The target is a SlyX-like protein from Wohlfahrtiimonas.

Target sequence: MDDLRARVDELEQREAFHELTIETLNQCLIDQQRQIEDLHNQLITLSSKLAEKTEDSQISLLDERPPHY

Starting antibody Fv, with heavy chain (HC) and light chain (LC) each numbered sequentially: VH: EVQLVQSGAEVKKPGSSVKVSCKASGGSFSLSLISWVRQAPGQGLEWMGGIWPIIDKINYAQKFQGRVTITADESTSTAYMELSSLRSEDTAVYYCARWHFVNDEPTIWGQGTLVTVSS VL: NFMLTQPHSVSESPGKTVTISCTRSSGSINSFLLYWYQQRPGSAPTTVIYRGDERPSGVPDRFSGSIDSSSNSASLTISGLKTEDEADYYCQSFDAKRFITVFGGGTKLTVL

Predicted starting complex, target first:
């Protein structure tokens, strides 16, 4: 009985500790998902700016070329 | 490498408050239990309280309940301990410690902050 | 809440073995939430055993930890004592259900 009580006490502490760990990891995953979404949105914005600069450069090159008929 | 860097030594008068900071460099601040532990001259280690920032879980030792406030700022990876209504027996070195049992890492201790309370 | 009781001091000769006990007053002692710290004069504590019996990198294998459920105690054993082992030693346990940390009173190890 005392040995069984000691084993139950240890398992209850392990369970409580694991719950804290799981909660921590879950919040970390939520935070990381938000960071990934933020980075994804930043990449979309940067990609759009690069596309604009490429179009502007192509337009600038056409403006500097001799006129075509 | 994880390091904990604490604010500098302070001299305080009885009845005032002190706020000690503990900044973590490297590693994951949010995934850790940050404990505050003090040690009076010639005495042992005494737990004051702890905070687990990412889950916003806080508890205080009964002896300090009502006088201690522990907070954390995840954006700067800094924990704070404020002890109010200071008495001469609060003269001690105050340590922060990072307990990271998710990553199977041993406890990391700050360098300590001497707080001297004298009239 | 529970207490962790350690002897106030222990002493032993260089090359010998010393054991420092840490007895839990209520509730069962467990290894995975038990830690041992070494503190040399003027320095912050450092971890010598974590999770009851594991050594951090850089800690000599002459340091070992164990649990005795029958006496509800943990032990730190230091074999092949060196003068550099002279320090204060603290056990510490975390109660996950109550979210509290408890330190033992500390043991002064003298190497004669």
């Amino acid at each position: 009985m005392d040995d069984l009580r000691a084993r139950v006490d240890e398992l209850e502490q392990r369970e409580a500790f694991h719950e804290l760990t799981i909660e921590t990891l879950n919040q970390c995953l939520i935070d990381q998902q938000r960071q990934i979404e933020d980075l994804h949105n930043q990449l979309i914005t940067l990609s759009s700016k690069l596309a604009e600069k490429t179009e502007d450069s192509q337009i600038s090159l056409l403006d500097e070329r001799p006129p075509h008929y | 490498e994880v390091q904990l860097v604490q604010s500098g030594a302070e001299v305080k008068k009885p009845g005032s408050s002190v706020k000690v900071s503990c900044k973590a460099s490297g590693g994951s601040f949010s995934l850790s239990l940050i404990s505050w532990v003090r040690q009076a001259p010639g005495q042992g280690l005494e737990w004051m309280g702890g905070i687990w920032p990412i889950i916003d879980k806080i508890n205080y030792a009964q002896k300090f309940q009502g006088r201690v406030t522990i907070t954390a700022d995840e954006s700067t990876s800094t924990a704070y301990m404020e002890l109010s209504s200071l008495r001469s027996e609060d003269t001690a070195v105050y340590y922060c410690a990072r307990w990271h049992f998710v990553n199977d890492e041993p406890t990391i201790w700050g360098q300590g902050t001497l707080v001297t309370v004298s009239s | 809440n529970f207490m962790l009781t350690q002897p106030h001091s222990v002493s032993e000769s260089p090359g010998k073995t010393v054991t420092i006990s840490c007895t839990r007053s209520s509730g069962s002692i467990n290894s995975f939430l038990l830690y041992w710290y070494q503190q040399r004069p003027g320095s912050a504590p450092t971890t010598v055993i974590y999770r009851g019996d594991e050594r951090p990198s850089g800690v000599p294998d002459r340091f070992s930890g164990s649990i005795d459920s029958s006496s509800n105690s943990a032990s730190l054993t230091i074999s092949g004592l060196k003068t550099e082992d002279e320090a204060d030693y603290y056990c510490q346990s975390f109660d996950a259900k109550r979210f509290i940390t408890v330190f033992g009173g500390g043991t002064k190890l003298t190497v004669l």

All structures and effects on binding here are computed predictions about the interface, not measurements.

## Variant 1: HC Phe101

What happens when HC F101M replaces an aromatic ring in CDR-H3 with a flexible chain?

Result: Predicted binding is about the same. Methionine rests against target Phe17 just as phenylalanine does, suggesting that this hydrophobic contact does not require a ring. The starting design remains the parent sequence, on which the next variant is built.

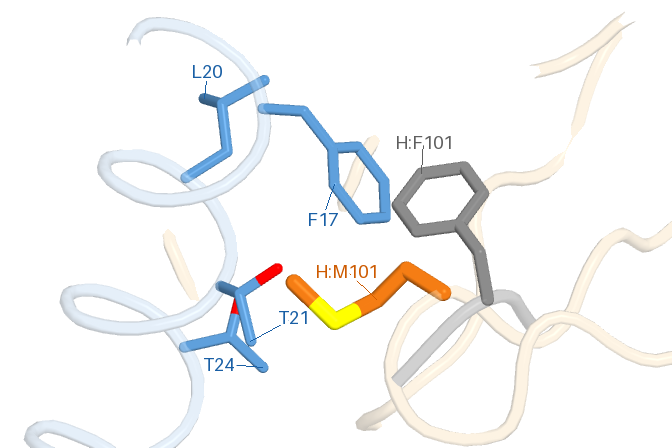
HC F101M, with the old side chain in gray, the new one in orange and target Phe17, Leu20, Thr21 and Thr24 in blue. The close-ups each come from a single predicted structure, whose polar contacts are dashed; only those that persist from model to model count as bonds in the text.

## Variant 2: LC Phe32

How does a polar amide fare in place of a CDR-L1 ring, as in LC F32Q?

Result: The swap is predicted to weaken binding. In the parent sequence, LC Phe32 lies against target Gln13, Arg14 and Phe17. The variant cannot be placed reliably, so its contacts are unknown, but glutamine plausibly lacks the broad nonpolar face that suits this patch. Phenylalanine stays.

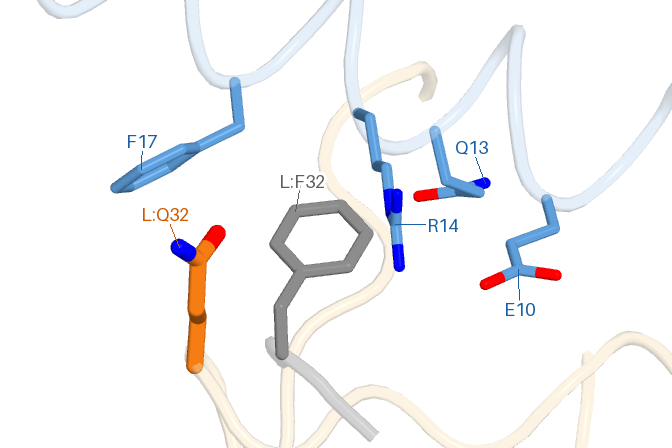
LC F32Q beside target Glu10, Gln13, Arg14 and Phe17.

## Variant 3: HC Ile54, LC Ser28 and LC Ala96

What comes of combining HC I54L in CDR-H2, LC S28K in CDR-L1 and LC A96L in CDR-L3?

Result: Together they are predicted to destabilize the complex, and none is kept. Beforehand, HC Ile54 covers target Thr24, Gln27 and Cys28, while LC Ser28 hydrogen-bonds to target Asp9. LC Ala96 sits against target Ala16 and Phe17, its backbone bonded to Gln13. Leucine might crowd that close approach, or losing the serine hydroxyl might matter. With no dependable model of the variant, the blame cannot be assigned.

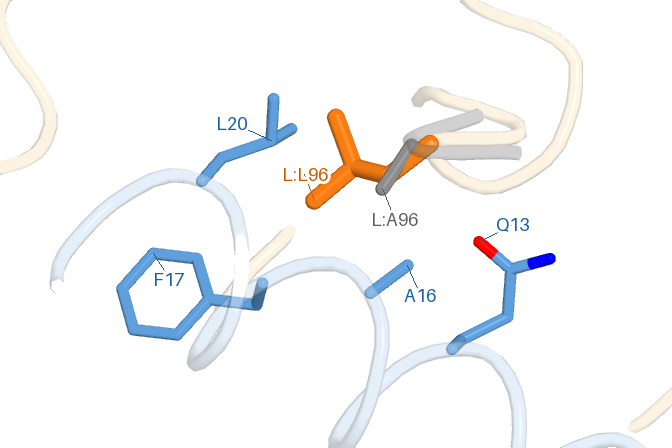
LC A96L with target Gln13, Ala16, Phe17 and Leu20.

## Variant 4: HC Trp52

What if HC W52S shrinks a bulky CDR-H2 side chain to a small, polar one?

Result: This swap is predicted to strengthen binding greatly. Tryptophan contacts target Leu20 and Thr24 and hydrogen-bonds to the latter, whereas serine only grazes Thr24. HC Ile55 and Lys57 also lose contacts, but CDR-H3 gains some: HC Phe101 reaches target Leu20, and HC Val102 meets target Thr24 and Leu25.

One reading is that the large indole, despite its own contacts, keeps CDR-H3 from settling onto the helix. This variant becomes the parent sequence.

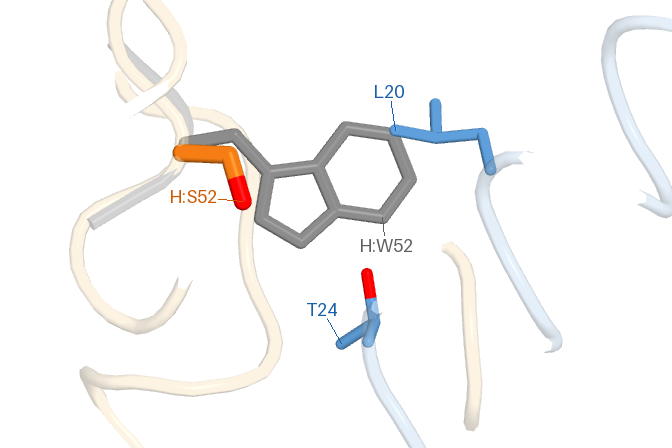
HC W52S next to target Leu20 and Thr24.

## Variant 5: HC Leu31, HC Ile54 and LC Gly27

How does the interface respond to more hydrophobic bulk from HC L31F and LC G27L, along with HC I54L?

Result: The combination is predicted to weaken binding. Yet HC Phe31, in CDR-H1, adds target Thr24 and Leu25 to the existing Cys28 contact. LC Leu27 lies against target Ala6 and Asp9, where glycine hardly reached Asp9, and HC Leu54 keeps isoleucine's partners. LC Arg24 even gains a salt bridge to target Asp9. These contacts do not explain the loss, and the swaps are dropped.

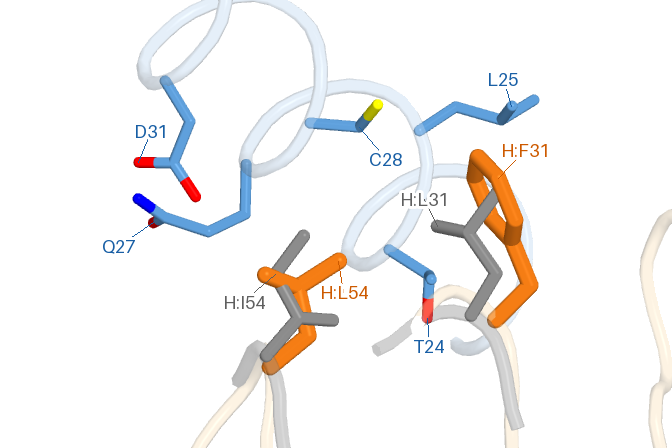
HC I54L and L31F near target Thr24, Leu25, Gln27, Cys28 and Asp31.

## Variant 6: HC Leu31, HC Phe101 and LC Ala96

What do HC L31D, HC F101Y and LC A96R do by bringing charges and a hydroxyl to nonpolar positions?

Result: They are predicted to destabilize the complex severely, so the parent sequence stands. There, HC Leu31 touches target Cys28, HC Phe101 spans target Phe17, Leu20 and Thr24, and LC Ala96 fits against target Ala16 and Phe17. No trustworthy arrangement emerges for the variant. Burying charge on this largely nonpolar surface is a likely cost, though no swap is tested alone.

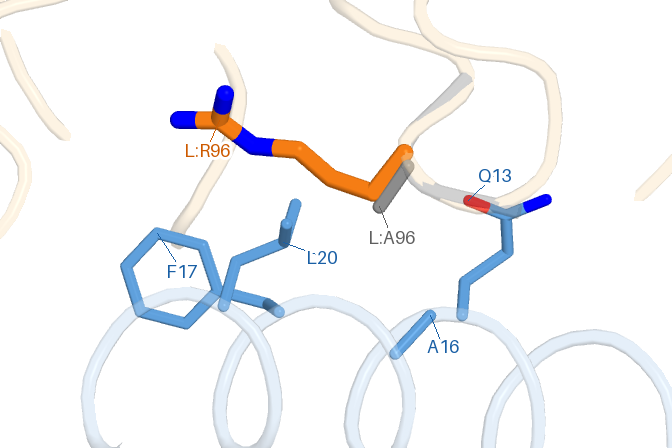
LC A96R with target Gln13, Ala16, Phe17 and Leu20.

## Variant 7: HC Ile54

How does CDR-H2 take to the proline of HC I54P?

Result: Binding is predicted to weaken. Proline retains isoleucine's contacts with target Thr24, Gln27 and Cys28, but HC Val102 loses touch with target Thr24. Proline restricts the backbone and may shift how the loops sit, although the contacts alone offer little explanation. Isoleucine is retained.

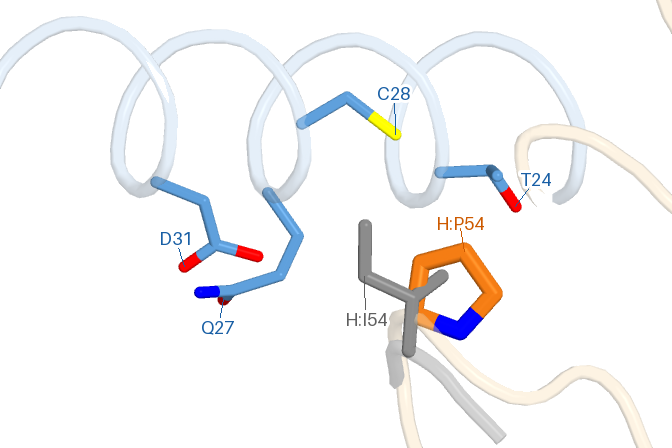
HC I54P beside target Thr24, Gln27, Cys28 and Asp31.

## Variant 8: HC Ile55

What does a small, polar side chain do one position along, in HC I55S?

Result: The swap is predicted to weaken binding sharply and is set aside. Isoleucine leans on target Glu23 and Gln27, while serine merely brushes Thr24. HC Lys57 regains target Leu20, and HC Val102 loses target Thr24. Glutamate and glutamine have nonpolar stems beneath their polar tips, and serine is probably too short to cover them.

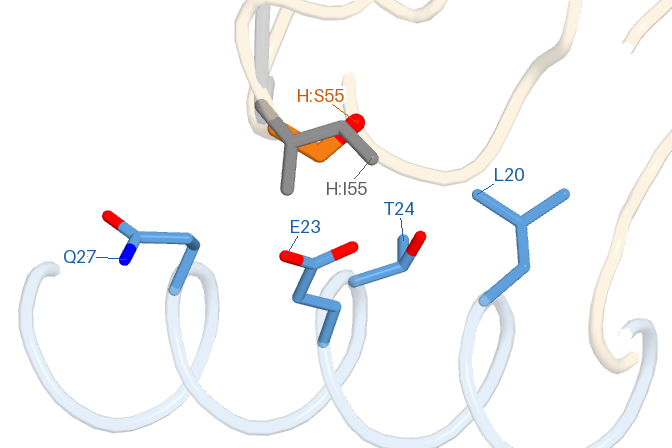
HC I55S with target Leu20, Glu23, Thr24 and Gln27.

## Variant 9: HC Ser52, HC Ile54 and LC Asn30

What follows when HC S52V, HC I54M and LC N30V arrive together?

Result: The set is predicted to stabilize the complex. HC Val52 lightly touches target Leu20 as well as Thr24, and HC Met54 keeps the contacts with target Thr24, Gln27 and Cys28. In CDR-L1, Val30 nestles against target Glu10 and Gln13, which asparagine only skimmed. HC Leu31 gains target Thr24 and Leu25 and HC Lys57 gains target Leu20, though HC Val102 leaves target Thr24.

Modest nonpolar side chains may improve the fit at both ends of the site, but no single swap can take the credit. All three enter the parent sequence.

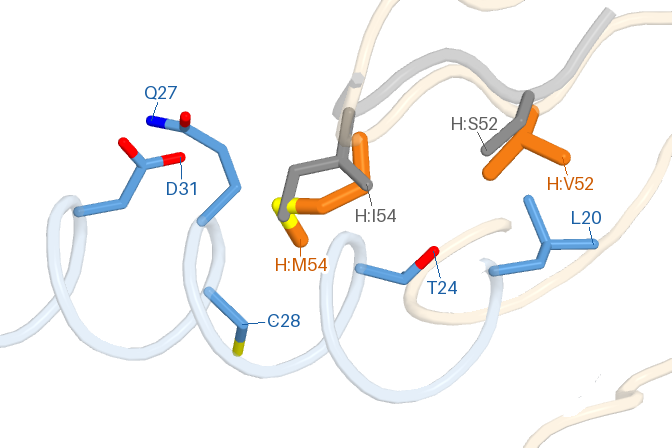
HC I54M and S52V near target Leu20, Thr24, Gln27, Cys28 and Asp31.

## Variant 10: LC Leu33

Does another ring in CDR-L1, from LC L33F, make a difference?

Result: The predicted stability of the complex hardly moves. Phenylalanine keeps leucine's contact with target Phe17 and adds Gln13, while HC Leu31 loses target Thr24 and HC Val102 loses target Thr21. The gain and losses may cancel. Leucine stays.

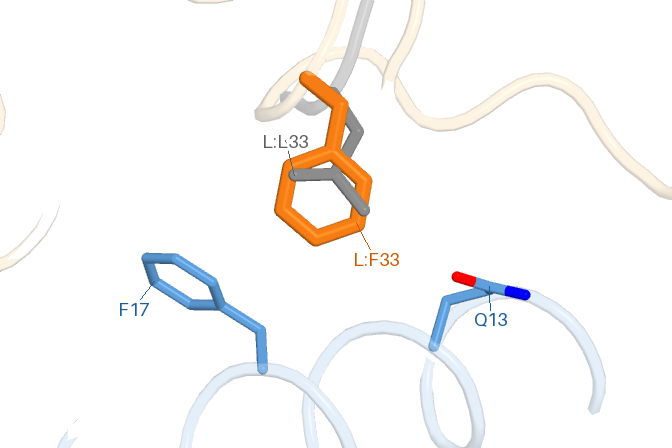
LC L33F next to target Gln13 and Phe17.

## Variant 11: LC Phe32

What if LC F32Y keeps the neighbouring ring and adds a hydroxyl?

Result: No clear change in binding is predicted. Tyrosine preserves the packing against target Arg14 and Phe17 and adds a hydrogen bond to the Arg14 backbone. That bond may only repay the cost of taking the hydroxyl out of water. Set beside LC F32Q, this suggests that the ring is what counts. The parent sequence is unchanged.

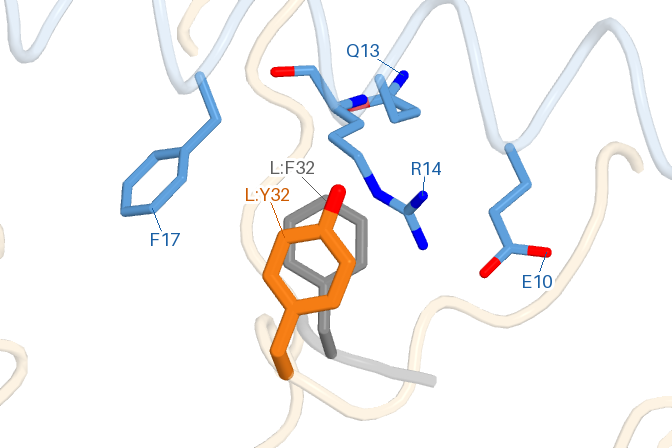
LC F32Y beside target Glu10, Gln13, Arg14 and Phe17.

## Variant 12: HC Leu31, HC Met54 and LC Lys97

How do the large aromatics of HC L31W and HC M54Y fare alongside LC K97Q in CDR-L3?

Result: This variant is predicted to destabilize the complex and is not carried forward. HC Trp31 holds target Cys28 but gives up Thr24 and Leu25, and HC Tyr54 loses target Gln27. LC Gln97 keeps lysine's packing but trades the salt bridge with target Glu12 for a hydrogen bond to Gln13. Poorly fitting rings, the lost charge or both could be responsible.

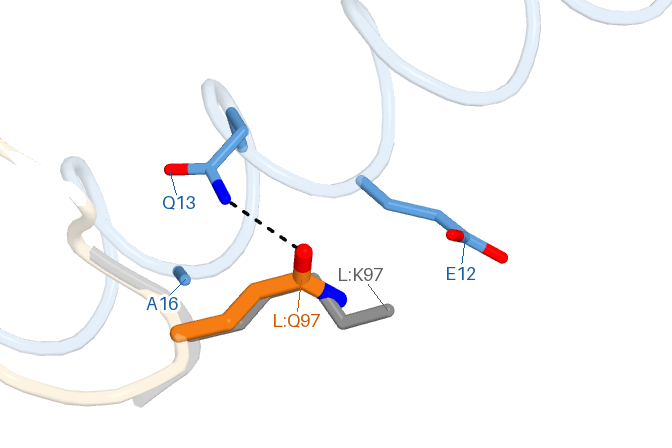
LC K97Q with target Glu12, Gln13 and Ala16.

## Variant 13: LC Asp95

What is the effect of removing a CDR-L3 side chain altogether with LC D95G?

Result: Binding is predicted to weaken greatly. Aspartate hydrogen-bonds to target Gln13, whereas glycine makes no lasting contact. LC Arg24 and the LC Ser28 backbone pick up bonds to that glutamine, but HC Lys57 and LC Phe94 lose target Leu20, and LC Ser28 loses target Ala6. Such scattered changes suggest that aspartate helps position the loops as well as supplying a bond. It stays.

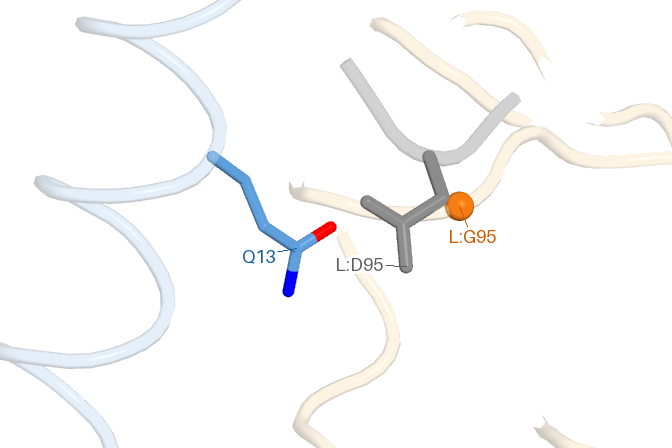
LC D95G next to target Gln13.

## Variant 14: HC Met54, HC Phe101 and LC Ser28

Where does the combination of HC M54N, HC F101M and LC S28M lead?

Result: It is predicted to weaken binding, and the parent sequence is kept. HC Asn54 exchanges packing on target Thr24, Gln27 and Cys28 for a hydrogen bond to the Thr24 backbone. LC Met28 still touches target Ala6 and Asp9 but no longer hydrogen-bonds to Asp9. HC Met101 retains the ring's partners and adds target Thr21. Since F101M alone is neutral in the starting design, the other swaps are likelier causes, though the background now differs.

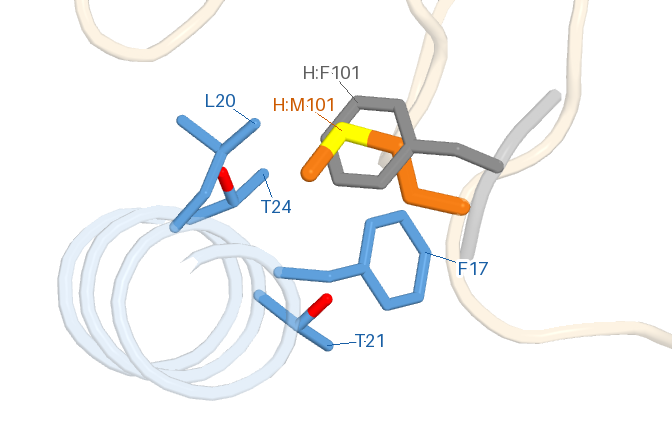
HC F101M among target Phe17, Leu20, Thr21 and Thr24.

## Variant 15: LC Ser28, Lys97 and Phe99

What happens when LC S28R, LC K97L and LC F99Y change CDR-L1 and CDR-L3 at once?

Result: Predicted binding stays roughly level, and the swaps are not adopted. LC Arg28 loses serine's side-chain bond to target Asp9 but keeps the backbone bond. LC Leu97 still lies against target Glu12, Gln13 and Ala16, without the salt bridge, and LC Tyr99 meets target Leu20 as phenylalanine does. The salt bridge may be dispensable, unless the other swaps compensate.

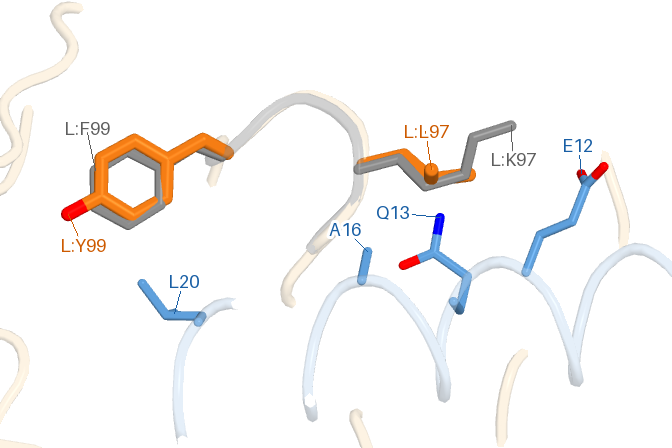
LC K97L and F99Y with target Glu12, Gln13, Ala16 and Leu20.

## What the target wants

The best design overall is variant 9, which differs from the start by HC W52V, HC I54M and LC N30V. It is predicted to bind far more strongly than the start, and its interface is modelled with moderate confidence.

Final sequence: VH: EVQLVQSGAEVKKPGSSVKVSCKASGGSFSLSLISWVRQAPGQGLEWMGGIVPMIDKINYAQKFQGRVTITADESTSTAYMELSSLRSEDTAVYYCARWHFVNDEPTIWGQGTLVTVSS VL: NFMLTQPHSVSESPGKTVTISCTRSSGSIVSFLLYWYQQRPGSAPTTVIYRGDERPSGVPDRFSGSIDSSSNSASLTISGLKTEDEADYYCQSFDAKRFITVFGGGTKLTVL

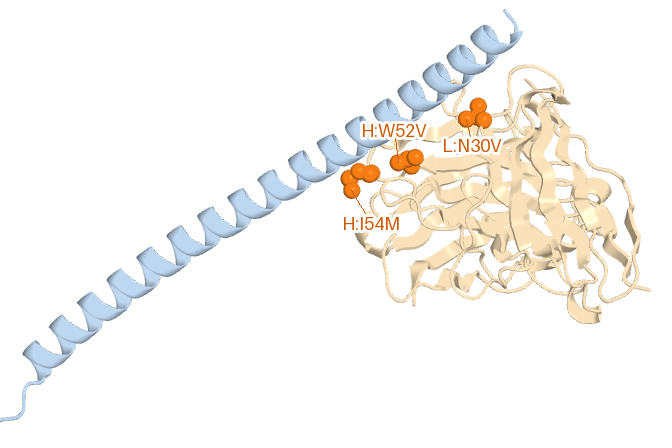
The whole final complex, with the target in pale blue, the binder in pale orange and side chains that differ from the start as orange spheres.

The predictions favor nonpolar cover along the target helix. Around target Phe17 and Leu20, that means an aromatic ring at LC 32 and hydrophobic side chains at LC 33 and HC 101, supported by HC Trp99, LC Phe94 and LC Phe99. From target Glu23 to Cys28, they favor HC Leu31, Met54 and Ile55, with a compact residue at HC 52.

At the polar end of the site, they favor LC Asp95 bonded to target Gln13. The best design also has LC Val30 against target Glu10 and Gln13, a small LC Ala96, and a backbone bond from LC 28 to target Asp9, though these positions are tested only in combinations.

The predictions argue against tryptophan at HC 52, proline at HC 54, serine at HC 55, glutamine at LC 32 and glycine at LC 95. Less certainly, they disfavor large rings or charge at HC 31 and bulk at LC 96. Throughout, an added contact or hydrogen bond appears to matter less than how well the loops fit the helix together.